# Redesigning a nanobody against an Archangium AgmX/PglI domain protein

The target is an AgmX/PglI C-terminal domain-containing protein from Archangium, possibly just one domain of it: VPPAAEPPSSIEEGEEPMPELPPGTWDPEEVRVALRAVQPLVRECLVDAALRHPGAQTVRLRFTLEARGERGGFQRPEVVESTLQDPFVLACLLDAFADTQFSAPPGKAPLTLTHPFHFRPRKDGGP

The starting nanobody, numbered sequentially rather than by an antibody scheme, is: DVQLQASGGGSVQAGGSLRLSCVASQNISDVTYMGWYRQVPGSQRERVALIYKDDILAAGSVEGRFTISRDNAKNSIYLQMNNLKPEDSAVYYCRAIYEGSYWGQGTQVTVSS

Predicted structure:
């Protein structure tokens, strides 16, 4: 099923498979909901980064999913690895996580994950 | 919950200086991410100057003019703004990421030509 039509992005983003989750914790789909929720703000950071940094880049973040009532959030976000030498882009990513809320089932224990974001400028977007 | 209180805004002529302060209600010695942001109505809030771990950063548009600092004994961070320009006019906010994320209320800075 093709996705909804969206305007072309100035970056290409890499695919990342869902990590294996500890049994009895968050379901993979619940984690996917959270990651999808943060994607718009992360994309803004990556688009900005691509204006200044050519080539393929990876930034790996660690964060804790927490649910309070029916709302979830990202706690204690941290950059654990980055090919970028641009701390302002890294700060943008930390803000994106801190700003994002998502729907989450109640009663879930906190879950700490590390997730990579792969991206590069689009080759066809150049002058 | 952490409370952040920003102050120090006001009106100033272009070329002037202001110093913003942000006082936290809890100890900030272990806070690794704090900073100043600004927003003009109708625009996205933008990052101005940040402290992340041991790194201090200023946005390119304010580099050399604005300096962020922290004083753990006073639970405060500061933004020294020199050589102010009309485009620096905005509401300035402080932020800290502790366990969760906390924002101060804004303080208005107005720079006239």
């Amino acid at each position: 099923v093709p996705p909804a039509a969206e305007p072309p992005s100035s970056i290409e983003e890499g695919e990342e498979p869902m990590p294996e989750l500890p049994p009895g914790t968050w379901d993979p789909e619940e984690v996917r909901v959270a990651l999808r929720a943060v994607q718009p703000l992360v994309r803004e950071c990556l688009v900005d980064a691509a204006l200044r940094h050519p080539g393929a880049q990876t930034v790996r973040l660690r964060f804790t999913l927490e649910a309070r009532g029916e709302r979830g959030g990202f706690q204690r976000p941290e950059v654990v690895e980055s090919t970028l030498q641009d701390p302002f882009v890294l700060a943008c990513l930390l803000d994106a996580f801190a700003d994002t809320q998502f729907s989450a089932p109640p009663g879930k224990a906190p879950l700490t994950l590390t997730h990579p974001f792969h991206f590069r400028p689009r080759k066809d977007g150049g002058p | 919950d952490v409370q952040l209180q920003a102050s120090g805004g006001g009106s100033v002529q272009a070329g002037g200086s202001l110093r913003l302060s942000c006082v936290a209600s809890q100890n900030i010695s272990d806070v690794t991410y704090m900073g100043w942001y600004r927003q003009v109505p109708g625009s996205q809030r933008e990052r101005v100057a940040l402290i992340y771990k041991d790194d201090i950063l200023a946005a390119g548009s304010v580099e050399g003019r604005f300096t962020i600092s922290r004083d753990n004994a006073k639970n405060s961070i500061y933004l020294q703004m020199n050589n102010l320009k009309p485009e620096d006019s905005a509401v300035y906010y402080c932020r800290a990421i502790y366990e969760g994320s906390y924002w101060g209320q804004g303080t208005q800075v107005t720079v006239s030509s």

Every structure and effect described here is computed, not measured.

1. Does the Y33F/E99K variant lose or gain affinity relative to the starting design? Result: It is predicted to lose a great deal. In the starting nanobody, Y33 in CDR1 lies against a target helix, hydrogen bonding to D95 and the backbone of A91, while E99 in CDR3 forms a salt bridge with the target's R76. Phenylalanine lacks the hydroxyl, and lysine would bring a positive charge toward an arginine. Either could hurt, but the variant has no reliable placement on the target to examine.

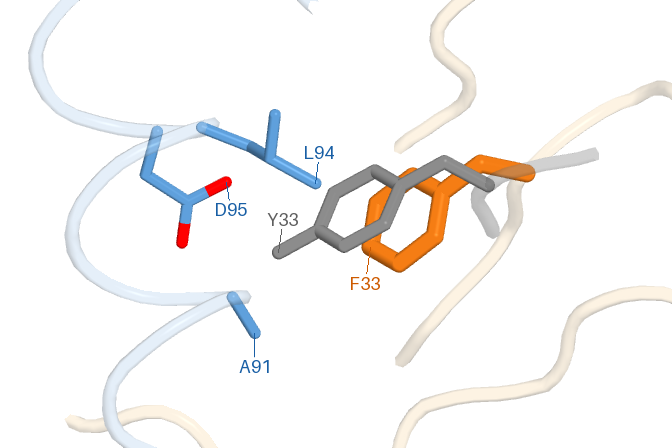
Y33F overlaid on the earlier pose near the target's A91, L94 and D95, with the old side chain gray, the new one orange and target residues blue. Dashes in these pictures mark polar contacts in a single prediction; the text follows the consensus of the predictions, so the two can differ.

2. Could T32V/E99Y boost affinity for the target? Result: No, it is predicted to reduce binding. The nanobody's position 32, in CDR1, makes no lasting contact as either residue. Y99 rests against the target's R76 but cannot form a salt bridge, and the nanobody's Y52 picks up the target's L90. The lost charge pair is a plausible cause, though the substitutions are not separated.

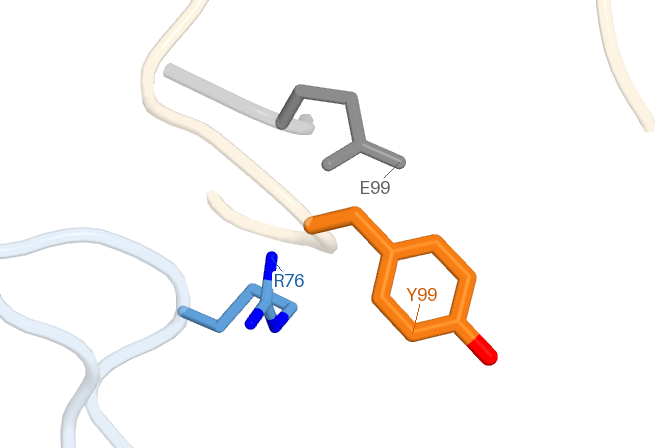
E99Y beside the target's R76.

3. Does the I97S variant bind less well than the working design? Result: No, it is predicted to bind about as well. I97, in CDR3, only grazes the target's P77, L94 and A98, and the smaller serine makes no consistent contact. Isoleucine apparently contributes little here. The starting sequence remains the working design.

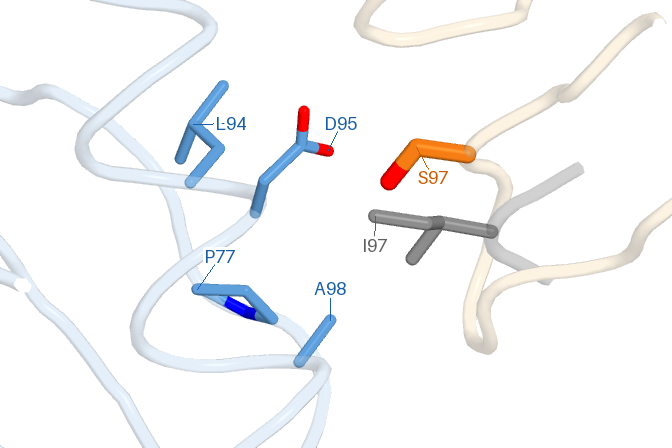
I97S near the target's P77, L94, D95 and A98.

4. True or false: Y33N/A59P would favor binding. Result: False; it is predicted to disfavor binding. The short asparagine gives up tyrosine's hydrogen bonds and only brushes the target's L94. In CDR2, P59 sits more firmly against the target's F88 than alanine does, while the framework residue R47 loses its close packing with the target's D95. Any benefit from proline seems too small to cover the losses.

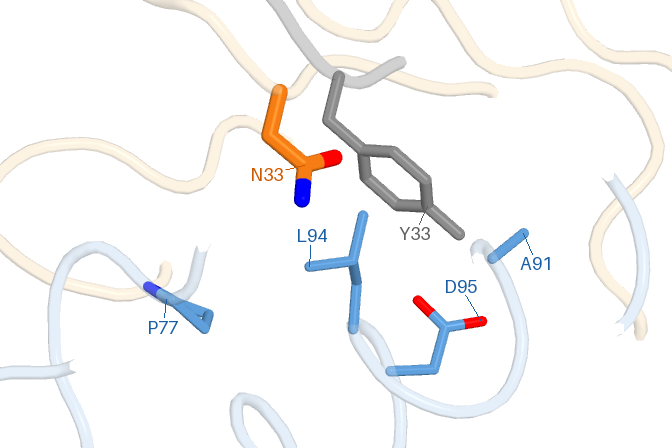
Y33N near the target's P77, A91, L94 and D95.

5. What consequence does Y33F alone have for binding? Result: Predicted binding becomes weaker. The ring still lies against the target's A91 and L94, but the hydrogen bonds to A91 and D95 are gone. The nanobody's E99 also loses its salt bridge to R76, while its D55 gains contact with the target's P87. Since only a hydroxyl has been removed, that group appears to matter, perhaps both by bonding and by holding the nanobody in register.

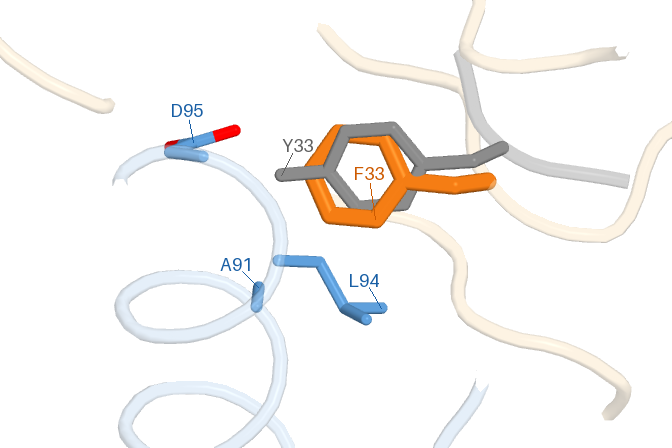
Y33F with the target's A91, L94 and D95.

6. Does Y33R/E99D leave binding increased, decreased or unchanged? Result: Decreased, in the prediction. Arginine could in principle pair with the target's D95, but it replaces a flat ring with a long, flexible chain. Aspartate keeps the negative charge that E99 offers the target's R76. The variant settles into no trustworthy pose, so contacts cannot show which substitution is responsible.

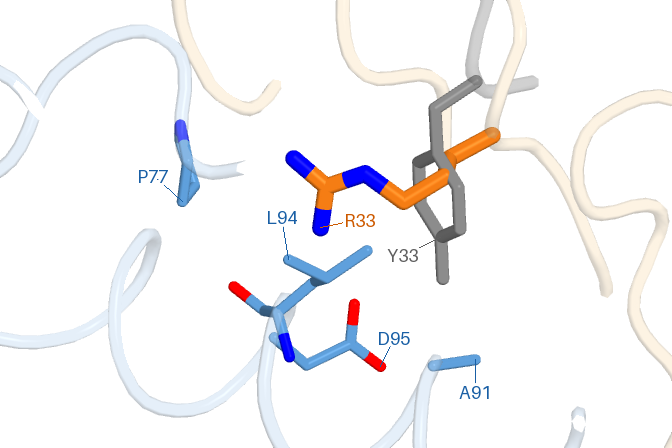
Y33R near the target's P77, A91, L94 and D95.

7. Does the I97M/E99D variant lose or gain affinity? Result: It is predicted to gain. M97 settles against the target's P77 and A98, which isoleucine hardly reaches. D99 keeps the salt bridge to the target's R76 and adds a hydrogen bond between their backbones, although the nanobody's Y33 eases off A91. A longer nonpolar chain and a shorter acid may together let CDR3 fit more snugly, but neither can be credited alone. Both enter the working design.

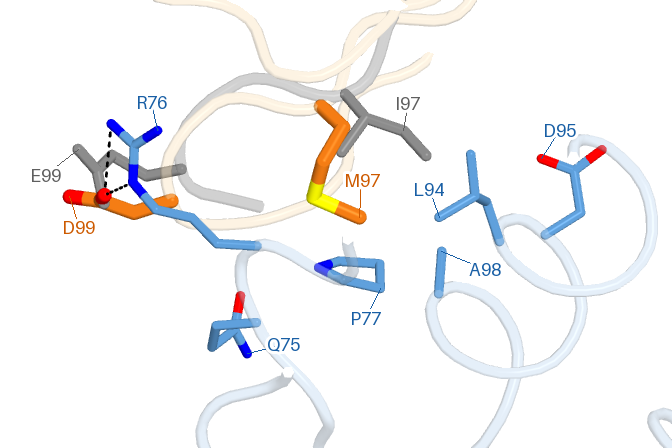
I97M/E99D with the target's R76, P77, A98 and neighboring residues.

8. Could Y33F boost affinity in this new background? Result: No, it is predicted to reduce binding again. F33 touches the target's A91 as well as L94 but cannot hydrogen bond to D95. Elsewhere in the nanobody, R47 packs less closely with D95, M97 leaves P77, and D99 loses its backbone bond to R76. Removing the hydroxyl seems to loosen the interface well beyond CDR1.

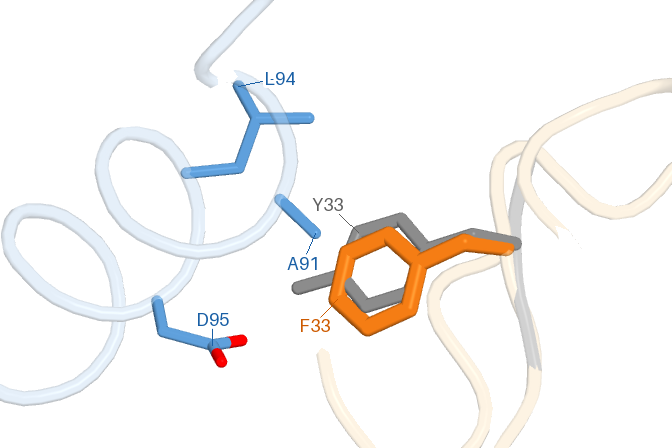
Y33F near the target's A91, L94 and D95, with the previous binder overlaid on the new pose.

9. Does the S29T/S101G variant bind less well than the working design? Result: No, it is predicted to bind better. Position 29 in CDR1 has no stable target contact either way, and position 101 in CDR3 only skims the target's A98. The pose moves, however. The nanobody's Y33, L50 and Y52 gain packing with A91, F88 and P87, respectively, while its R47 leaves A91, Y52 loses a bond to the V79 backbone, and K53 loses a salt bridge to E78. Glycine's flexibility might permit the shift, but contacts at the substituted sites don't explain the gain. Both substitutions are carried forward.

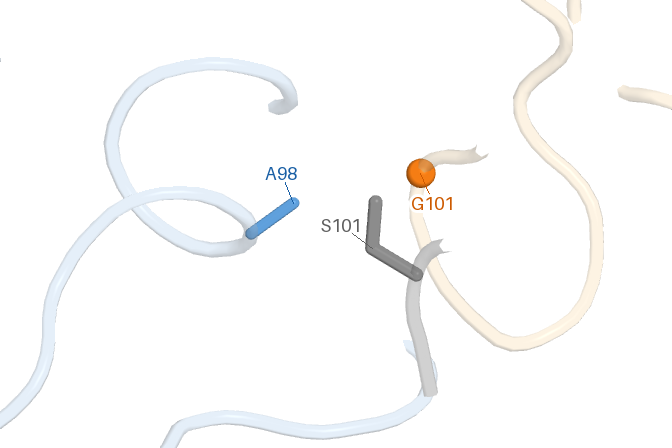
S101G beside the target's A98.

10. True or false: L50K/L57I would favor binding. Result: False; it is predicted to disfavor binding strongly, and no dependable pose emerges. Both CDR2 leucines lie against the target's F88 in the working design. Lysine would put a charge on this nonpolar patch, while isoleucine changes only the shape. That makes lysine the likelier culprit, though it is not tested alone.

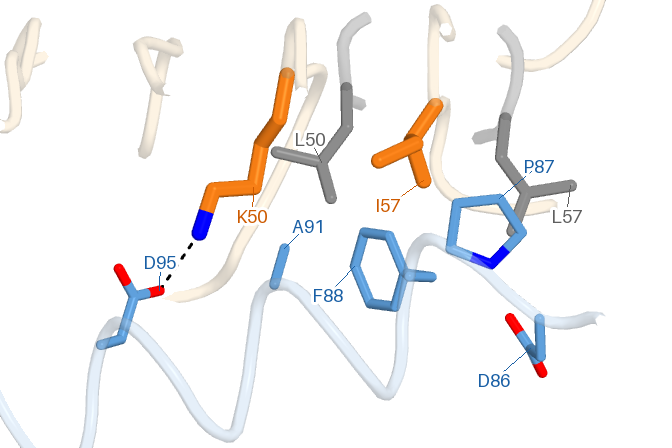
L50K/L57I near the target's D86, P87, F88, A91 and D95.

11. What consequence does Y33W/Y52F have for binding? Result: Predicted binding becomes weaker. W33 presses against the target's L94 and D95 without tyrosine's hydrogen bonds. In CDR2, F52 contacts the target's L94, where Y52 covers P87 and L90. The nanobody's G100 gains a backbone hydrogen bond to Q75, but its A59 slips off F88. Keeping both positions aromatic is apparently not enough.

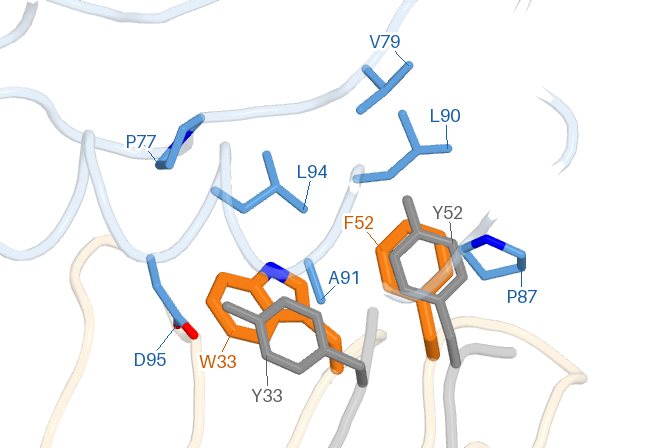
Y33W/Y52F with the target's P87, L90, L94, D95 and neighboring residues.

12. Does Y33R/L57K leave binding increased, decreased or unchanged? Result: The prediction is a large decrease. R33 keeps contact with the target's A91 and L94 and forms a salt bridge with D95. K57 still touches the target's F88 and pairs with D86, but it also approaches the like-charged R52 of the target. The nanobody's L50 gains A91, while its Y37 and R47 lose packing with D95 and its M97 leaves L94. Repulsion and poorer fit may outweigh the new salt bridges.

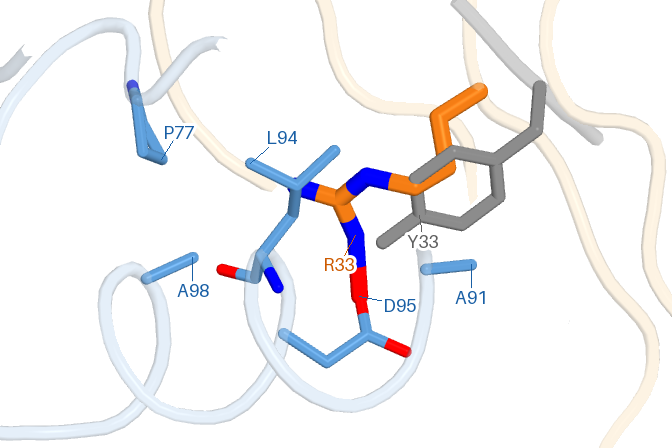
Y33R with the target's P77, A91, L94, D95 and A98.

13. Does the L57A variant lose or gain affinity? Result: It is predicted to gain. Leucine contacts the target's F88, whereas the smaller alanine nestles against both P87 and F88. The nanobody's R47 gives up some packing with the target's D95. This substitution stands alone, so the gain is its own, possibly because less bulk lets CDR2 approach that end of the helix more closely. L57A joins the working design.

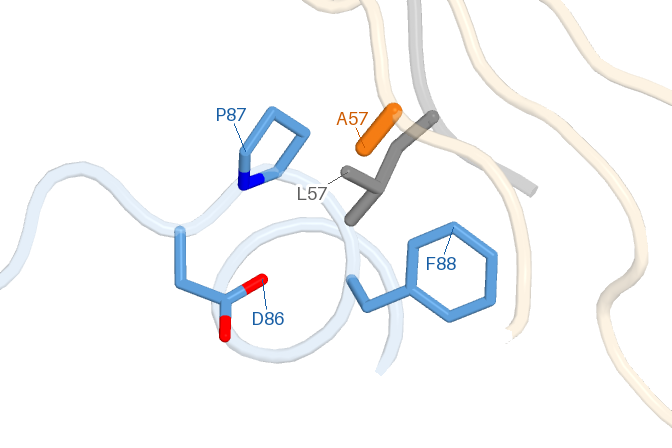
L57A with the target's D86, P87 and F88.

14. Could L50F/R95Q boost affinity? Result: No, it is predicted to reduce binding sharply. In the working design, the nanobody's R95 in CDR3 forms salt bridges with the target's D95 and D99, which neutral glutamine cannot do. Phenylalanine also adds bulk where the nanobody's L50 meets the target's F88. With no credible pose for the variant, both lost charge and crowding remain possible explanations.

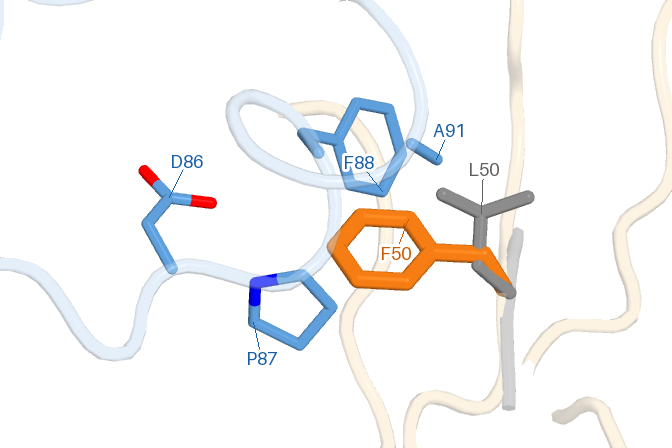
L50F overlaid on the earlier pose near the target's D86, P87, F88 and A91.

15. Does the D55Y/R95N variant bind less well than the working design? Result: Yes, it is predicted to bind far less well. The nanobody's N95 holds no lasting contact where arginine engages the target's D95 and D99. In CDR2, Y55 lies against the target's Q85, whereas aspartate just brushes P87. The pose shifts: the nanobody's Y52 gains V79, but its Y37 loses a hydrogen bond to D95, R47 leaves F88, and M97 leaves A98. Together with the previous design, this suggests the arginine is an anchor.

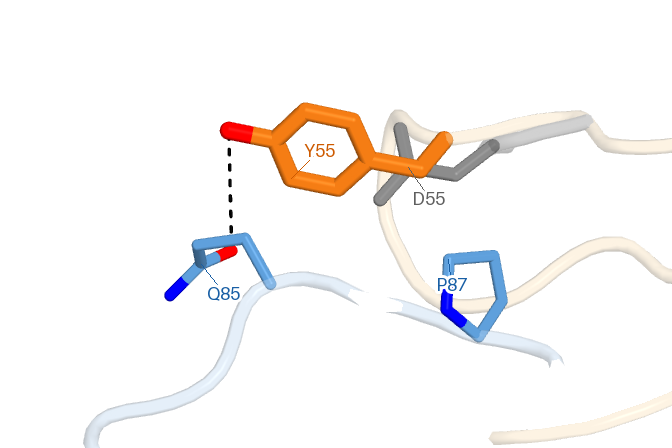
D55Y with the target's Q85 and P87.

16. True or false: K53G/Y98L would favor binding. Result: False; predicted binding is essentially unaffected. Neither the nanobody's position 53 in CDR2 nor its position 98 in CDR3 touches the target consistently, before or after. That probably explains why such different side chains are tolerated. The working design stays as it is.

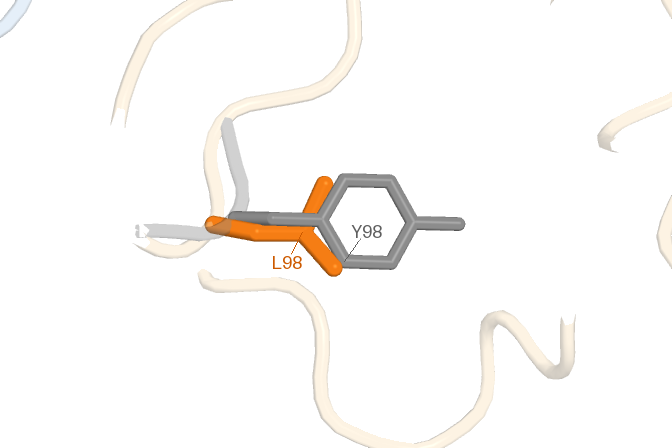
Y98L, with no target residue close enough to be drawn.

17. What consequence does Y33L/D55E have for binding? Result: Predicted binding becomes much weaker. L33 contacts the target's P87, L90 and A91, giving up L94 and the hydrogen bond to D95. E55 reaches the target's Q85 and P87. The nanobody's R47 and L50 gain packing around A91, but its Y52 leaves L94, M97 leaves A98, and R95 loses its salt bridge to the target's D99. New packing near one end of the helix seems a poor trade for these losses farther along it.

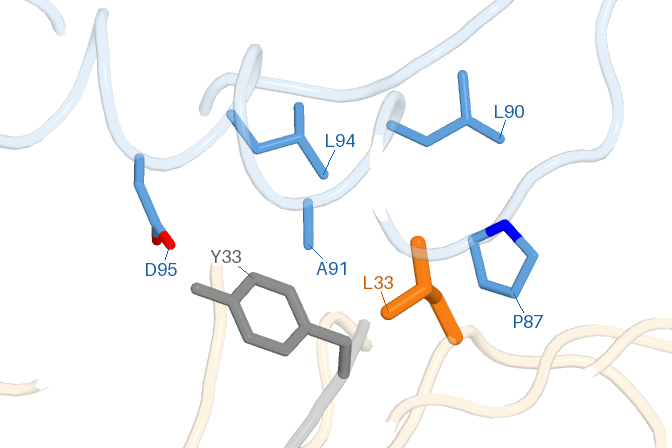
Y33L with the target's P87, L90, A91, L94 and D95.

18. Does Y33H/L50Y leave binding increased, decreased or unchanged? Result: Decreased, as modelled. H33 keeps contact with the target's L94 but loses A91 and the hydrogen bond to D95, perhaps because histidine is too short. Y50 lies against the target's A91 instead of F88. The nanobody's Y52 now touches the target's V79 and bonds to its backbone, and the nanobody's D99 gains a salt bridge with R76, but these additions evidently fall short.

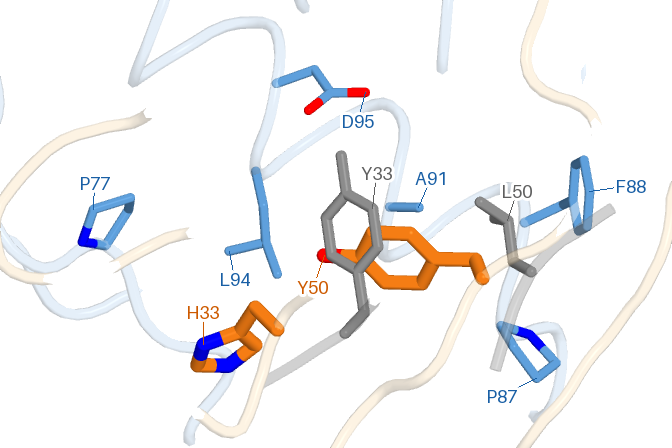
Y33H/L50Y with the target's F88, A91, L94, D95 and neighboring residues.

The best design overall is design 13, which carries S29T/L57A/I97M/E99D/S101G. It has a confidently modelled interface and is predicted to bind far better than the starting nanobody.

Its sequence is: DVQLQASGGGSVQAGGSLRLSCVASQNITDVTYMGWYRQVPGSQRERVALIYKDDIAAAGSVEGRFTISRDNAKNSIYLQMNNLKPEDSAVYYCRAMYDGGYWGQGTQVTVSS

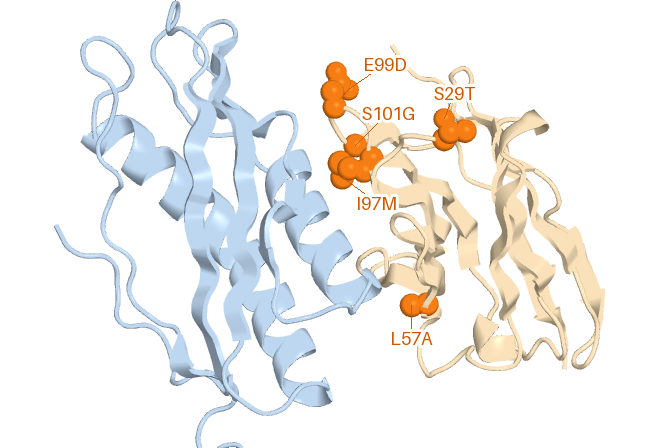
The final complex, with the target pale blue, the binder pale orange and the side chains that differ from the start shown as orange spheres.

What does this target want from a binder? The predictions favor one that covers the helical surface from the target's P87 to D99, matching its acidic and nonpolar parts. The target's D95 is the hub, taking hydrogen bonds from the nanobody's Y33 and Y37 and salt bridges from its R47 and R95, the last of which also reaches the target's D99. Tyrosine is the best-supported choice at position 33, where it supplies both a ring and a hydroxyl. Every design that replaces it fares worse, including those that remove only the hydroxyl. Arginine at the nanobody's position 95 also looks important, although its replacements always come with another substitution.

Around the target's P87 and F88, the predictions favor modest nonpolar side chains: leucine at the nanobody's position 50 and alanine at 57 and 59, with Y52 spanning the target's P87, L90 and L94. In CDR3, they favor methionine at 97 against the target's L94 and A98, together with aspartate at 99 beside the R76 loop. T29 and G101 help as a pair for reasons that remain unclear, and positions 53 and 98 appear tolerant.

The predictions argue against losing the hydrogen bond donors and positive charges around the target's D95. Designs with lysine at the nanobody's position 50 or 57, or an aromatic ring at 50, also fare poorly, though always alongside another change. On this surface, new contacts do not seem to make up for disturbing the central ones.